# Editing an antibody Fv against an Okeania DNA-binding protein

Target, a DNA-binding protein from an unclassified Okeania (possibly one domain of it): MSRISKIQTKGKIDRQVYLKGTVESKAPFLETGAYELTDDTGSIWIFTKAELPEVGTEITIKGRISYQSIVVPELGNQDVGDFYVEEIERVEVENQNQEENEQQ

Starting Fv: VH: EVQLVESGGGLVQPGGSLRLSCAASGFTDNDGWMHWVRQAPGKGLEWLGEIYPLIGRTDYADSVKGRFTISADTSKNTAYLQMNSLRAEDTAVYYCAREEQIGEFYTLYYWGQGTLVTVSS VL: DIQMTQSPSSLSASVGDRVTITCRASQDIYDELAWYQQKPGKAPKLLIYSADRLESGVPSRFSGSGSGTDFTLTISSLQPEDFATYYCQQDFGTPYTFGQGTKVEIK

Binder residues carry the prefix H: (heavy chain) or L: (light chain), and target residues carry none. Numbering is sequential along each chain.

The starting site centred on the target's basic N-terminal stretch. L:D31 and L:E32 paired with R3, L:E32 also with K6, H:E50 and H:E99 with K10, and H:D31 with R15. Alongside these salt bridges, H:W33, H:I55 and H:R57 covered an aromatic patch formed by Y67 and F83.

Nothing was measured in a lab: every structure and outcome was computed. Each step edited the template, meaning the best design up to that point.

## Step 1: H:R57H

Status of H:R57H: predicted affinity diminished versus the template. In CDR-H2, the arginine had hydrogen-bonded to the Q8 backbone and lain against Y67 and F83. Histidine may have been too short to span these residues, but the variant could not be placed reliably. Arginine stayed.

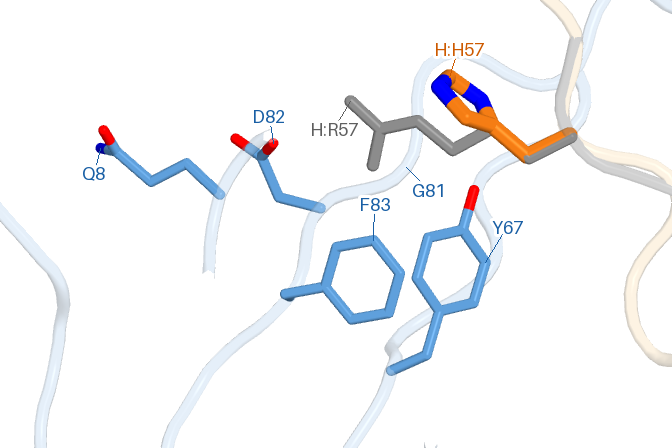
H:R57H overlaid on the template's pose near Q8, Y67 and F83, with the old side chain gray, the new one orange and target residues blue. Only one of the repeated predictions is pictured each time, with dashes for its possible hydrogen bonds; a bond that most other predictions lack is treated as absent in the text.

## Step 2: H:D31N

Think of H:D31N as a predicted upgrade to binding. The CDR-H1 aspartate had contacted K12 and formed a salt bridge with R15, whereas asparagine hydrogen-bonded to the I13 backbone. An amide can donate a hydrogen bond, which may have suited this exposed backbone. Elsewhere, H:Y52 reached F83 and L:D91 paired with K6, while H:E50 lost its bridge to K10. The edit entered the template.

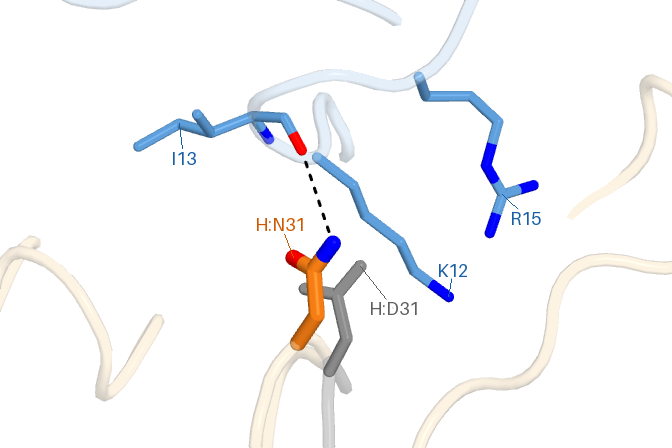
H:D31N beside K12, I13 and R15.

## Step 3: H:W33N/H:R57Y/H:T107Y/L:Y30Q

Binding was modelled for H:W33N/H:R57Y/H:T107Y/L:Y30Q, which hurt it badly. In the template, H:W33 had rested on T9, K10 and F83, H:R57 had engaged Q8 and F83, and L:Y30 had covered R3 and T41. H:T107 had only grazed K10. Losing two interface rings was a plausible cause, but no dependable pose emerged and no single edit could be blamed. All four were dropped.

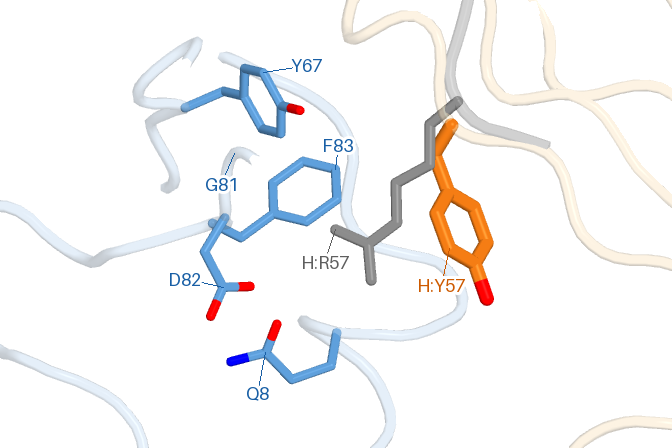
H:R57Y overlaid on the template's pose near Q8, Y67 and F83.

## Step 4: H:W33E

On this prediction, H:W33E would make binding much weaker. Besides covering T9, K10 and F83, the CDR-H1 tryptophan had hydrogen-bonded to the G11 backbone. The variant had no trustworthy pose and was discarded. Even beside a lysine, a negative charge apparently could not replace the indole's broad surface and hydrogen-bond donor.

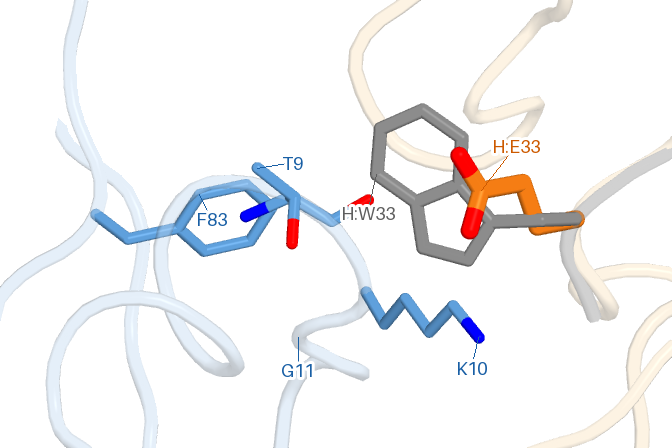
H:W33E overlaid on the template's pose near T9, K10, G11 and F83.

## Step 5: H:R57Y/L:D91H

So, H:R57Y/L:D91H versus the template: the variant was predicted to bind far more weakly. L:D91, in CDR-L3, had held K6 and K10 through salt bridges and backbone hydrogen bonds, and H:R57 had contacted Q8 and F83. Removing the acid or the arginine could have done the damage, and the pose was too uncertain to tell. Neither edit was kept.

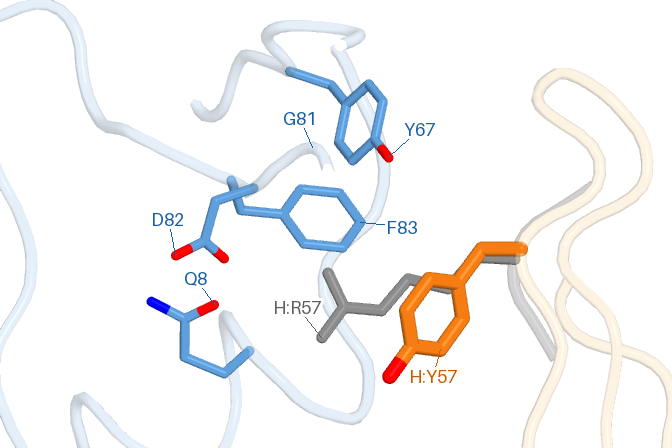
H:R57Y superimposed on the template's pose beside Q8, Y67 and F83.

## Step 6: H:Q101F/H:Y106F

Status of H:Q101F/H:Y106F: computed affinity improved over the template. In CDR-H3, H:Q101F traded a hydrogen bond to R15 for packing against V17. H:Y106F kept contact with K6 and moved from K10 to G11 and K12, and the H:E50 bridge to K10 returned. Nonpolar rings probably suited the valine and the lysines' hydrocarbon stems, though the two contributions were not separated. Both edits were carried forward.

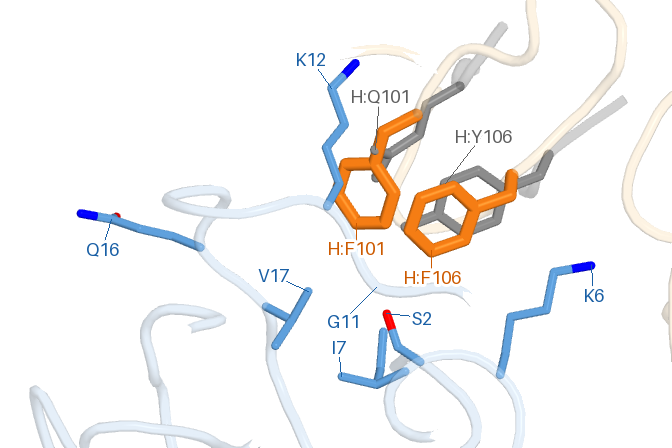
H:Q101F/H:Y106F among K6, G11, K12 and V17.

## Step 7: H:E50Q

H:E50Q amounted to a neutral edit for predicted binding. The CDR-H2 glutamate's salt bridge with K10 gave way to a hydrogen bond with the T9 backbone, and H:E99 lost its K10 bridge too. New packing by H:W33 on T9 and H:Y52 on K12 may have compensated. The template kept glutamate.

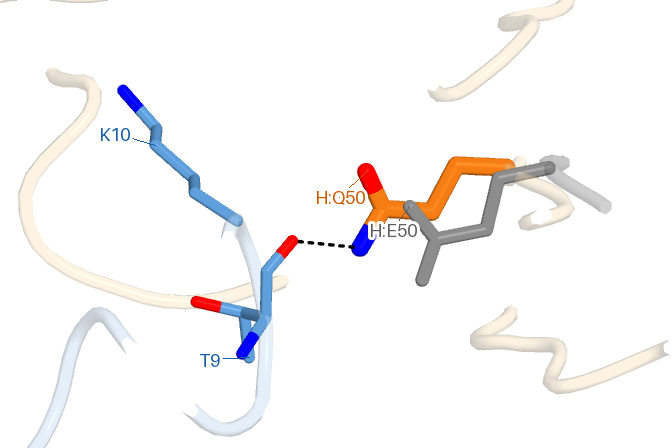
H:E50Q beside T9 and K10.

## Step 8: H:E104I/H:F105M/L:Y30D/L:F92H

Binding was computed for H:E104I/H:F105M/L:Y30D/L:F92H, which hurt it severely. H:E104 had hydrogen-bonded to M1 and S2 and leaned on Y18, while L:Y30 had covered R3, D40 and T41. The two phenylalanines had made little or no contact. Losing the tyrosine ring and putting an acid beside D40 were possible causes, but no reliable pose confirmed them. The set was rejected.

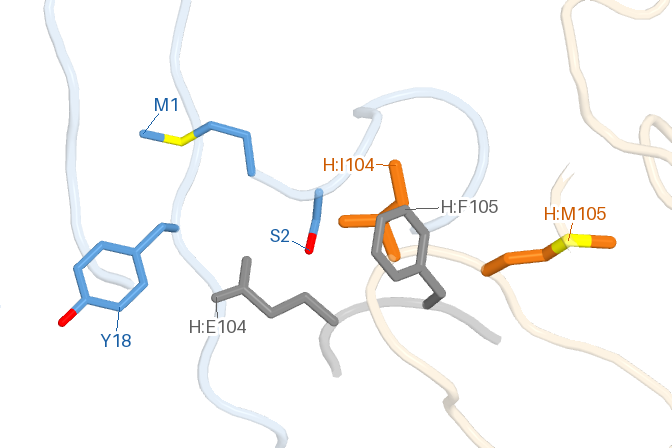
H:E104I/H:F105M near M1, S2 and Y18.

## Step 9: H:F105T

On this prediction, H:F105T would make binding stronger. The CDR-H3 phenylalanine had no consistent target contact, and threonine only brushed K6. Nearby, K6 gained a salt bridge with L:D91 and lost a hydrogen bond with L:Y96. These contacts did not clearly explain the gain. Threonine joined the template.

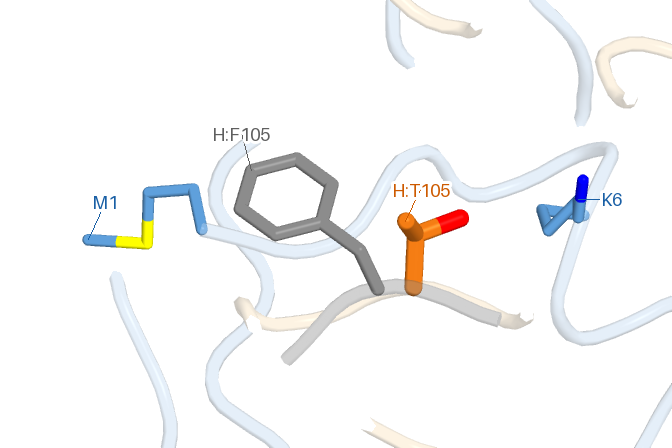
H:F105T near M1 and K6.

## Step 10: H:E104Y/H:F106E/L:Y30I/L:D91R

Against the template, H:E104Y/H:F106E/L:Y30I/L:D91R was expected to bind far more weakly. The pose shifted. H:Y104 let go of M1 and S2, H:E106 only skimmed K12 where the ring had packed broadly, and L:I30 kept R3 but lost D40 and T41. L:R91 gave up the K6 salt bridge and put a positive charge near K10. Lost packing and repulsion probably combined, and the template stood.

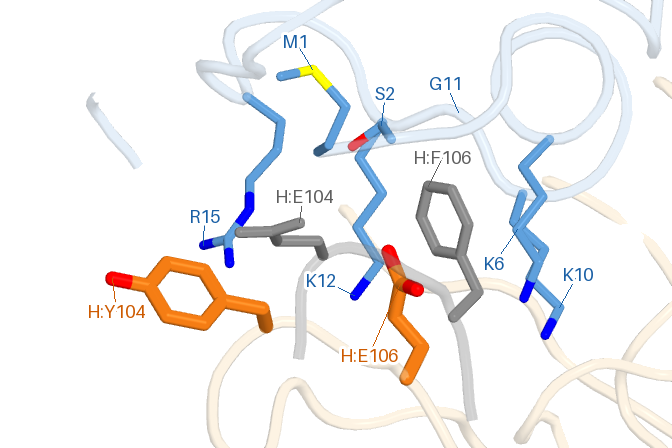
H:E104Y/H:F106E with M1, S2, K6, K10 and K12.

## Step 11: L:Y30R/L:Y96N

Status of L:Y30R/L:Y96N: modelled affinity diminished versus the template. In CDR-L1, the arginine formed a salt bridge with D40, but it sat close to R3 and no longer covered T41. L:N96 preserved a hydrogen bond to K10, while H:W33 lost F83. Repulsion from R3 may have outweighed the new bridge, although neither edit was tested alone. Both were dropped.

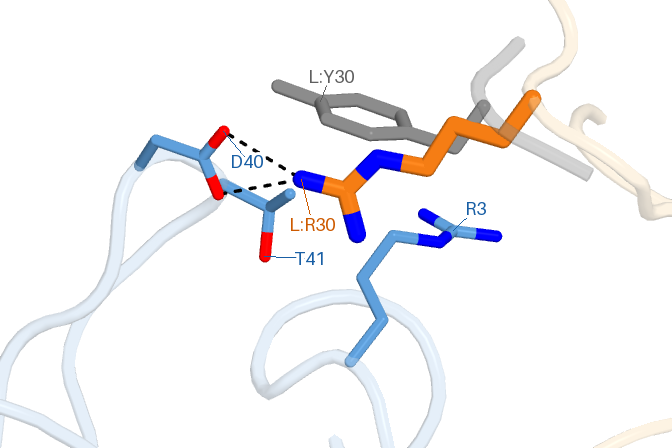
L:Y30R beside R3, D40 and T41.

## Step 12: H:N31M/H:E99Q

Think of H:N31M/H:E99Q as a large downgrade to predicted binding. Methionine lost the asparagine's hydrogen bonds to K12 and I13. In CDR-H3, H:Q99 bonded to the K10 backbone instead of pairing with its charge, and K10 exchanged H:E50 for L:D91 as a partner. Step 7 had tolerated losing the same two bridges, which hinted at H:N31M without isolating it. The pair was not kept.

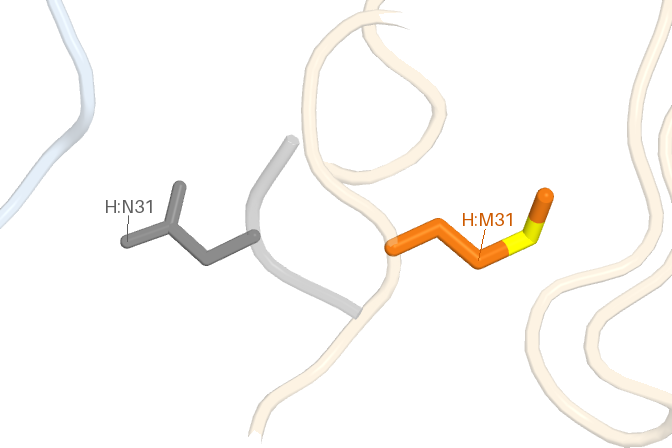
H:N31M with the template overlaid on the variant's pose and no target residue near enough to draw.

## Step 13: H:Y52R

Binding was predicted for H:Y52R, which hurt it greatly. The CDR-H2 tyrosine had hydrogen-bonded to the I13 backbone and nestled against I13 and F83. The variant could not be positioned with confidence. A flexible cation was presumably a poor match for a nonpolar spot near K10 and K12. Tyrosine stayed.

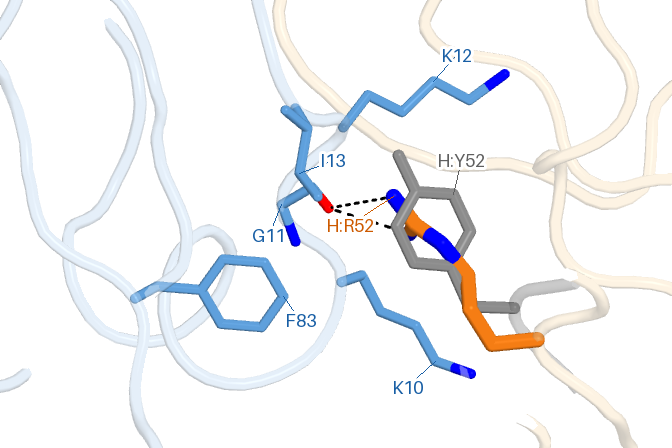
H:Y52R near K10, K12, I13 and F83.

## Step 14: H:I55F/H:R98V/L:F92W/L:Y96G

On this prediction, H:I55F/H:R98V/L:F92W/L:Y96G would make binding much weaker. H:F55 added contact with I13, L:W92 spread over R3, S5, K6 and T41, and H:V98 removed a positive charge near K12. However, L:G96 lost the hydrogen bond to K10, H:W33 lost its bond to the K10 backbone, and H:Y52 stopped packing against I13. A loosened grip around K10 may have outweighed the added surface. All four edits were discarded.

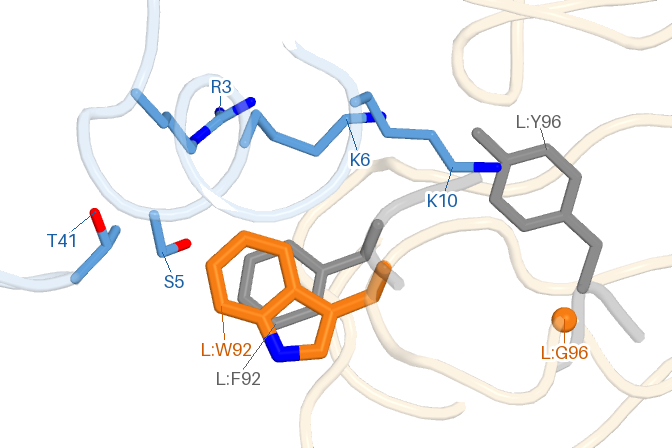
L:F92W/L:Y96G with R3, S5, K6, K10 and T41.

## Step 15: H:G32A/H:G103D/H:E104Q/L:T94N

So, H:G32A/H:G103D/H:E104Q/L:T94N versus the template: the variant was predicted to bind more tightly. H:Q104 stayed on M1 and S2, added packing against V17 and Y18, and hydrogen-bonded to the Q16 and Y18 backbones. H:A32 and L:N94 remained marginal contacts, and H:D103 had no steady partner. Elsewhere, H:D29 paired with R15.

Glutamine's ability to both donate and accept hydrogen bonds offered one explanation, but replacing two glycines could also have stiffened the loops. All four edits entered the template.

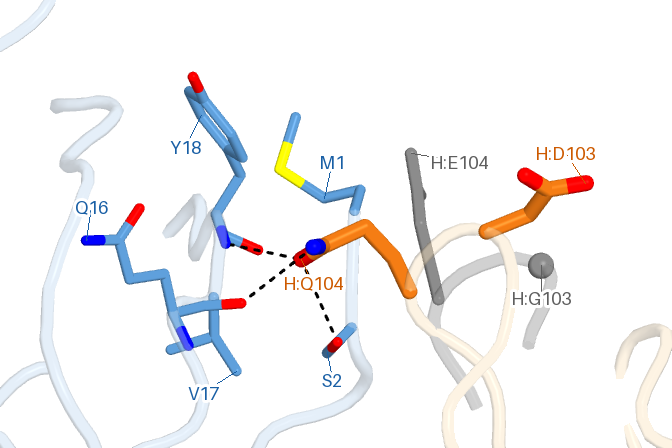
H:G103D/H:E104Q near M1, S2, Q16, V17 and Y18.

## Step 16: H:F106I

Status of H:F106I: predicted affinity fell below the template's. The ring had lain across K6, I7, G11 and K12, whereas isoleucine hardly reached K6 and K10. Salt bridges formed at K6, but others broke at K10 and K12. Hydrophobicity without the ring's size and flatness seemed insufficient, and phenylalanine stayed.

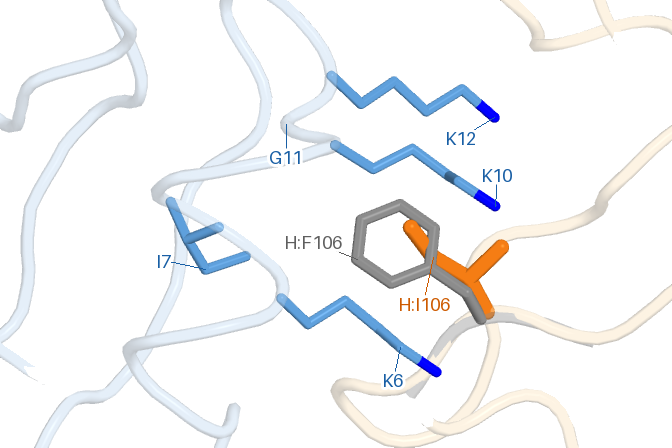
H:F106I among K6, I7, K10, G11 and K12.

## Step 17: H:Y109L/L:D52S

Think of H:Y109L/L:D52S as neutral for modelled binding. Neither position, in CDR-H3 and CDR-L2 respectively, engaged the target consistently before or after, which probably explained the result. The template was left unchanged.

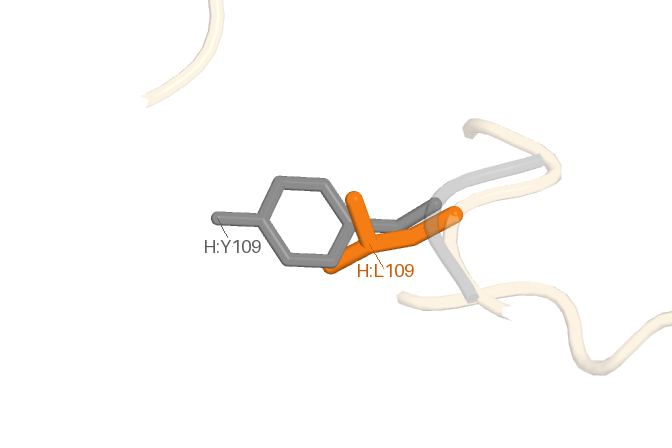
H:Y109L, with no target residue close enough to show.

## The resulting design

The best design came from step 15: VH: EVQLVESGGGLVQPGGSLRLSCAASGFTDNNAWMHWVRQAPGKGLEWLGEIYPLIGRTDYADSVKGRFTISADTSKNTAYLQMNSLRAEDTAVYYCAREEFIDQTFTLYYWGQGTLVTVSS VL: DIQMTQSPSSLSASVGDRVTITCRASQDIYDELAWYQQKPGKAPKLLIYSADRLESGVPSRFSGSGSGTDFTLTISSLQPEDFATYYCQQDFGNPYTFGQGTKVEIK

It carried H:D31N/H:G32A/H:Q101F/H:G103D/H:E104Q/H:F105T/H:Y106F/L:T94N. Its interface was modelled with confidence, and its predicted binding was far better than the starting design's.

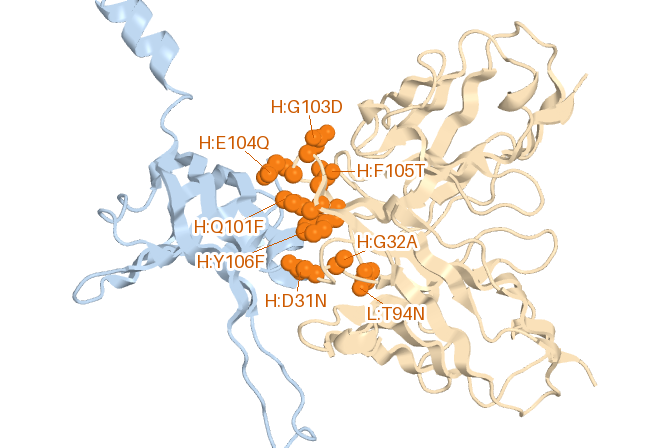
The whole final complex, with the target pale blue, the binder pale orange and side chains that differ from the start as orange spheres.

## What this target wants from a binder

The predictions favored an aromatic core: H:W33 on K10 and F83, H:Y52 on I13 and F83, and H:F106 across K6, I7, G11 and K12. A lone non-aromatic replacement at each weakened predicted binding. H:R57, by Y67, was preferred to histidine. H:F101 on V17, L:Y30 over R3, D40 and T41, and L:Y96 by K6 and K10 also appeared useful, though only from combined edits.

Where the target offered backbone, the predictions favored amides over acids: H:N31 at I13 and, less certainly, H:Q104 at Q16 and Y18. The best design kept acids opposite the basic side chains, with L:D31 and L:E32 at R3, H:E50 and H:E99 at K10, H:E100 at K12 and H:D29 at R15. Not every bridge was needed, since H:E50Q was neutral. At the edge of the site, the small, polar H:T105 did better than phenylalanine.

The predictions argued against trading core rings for charged residues, adding positive charge near R3 or K10, and gaining peripheral surface at the expense of the hydrogen bonds around K10.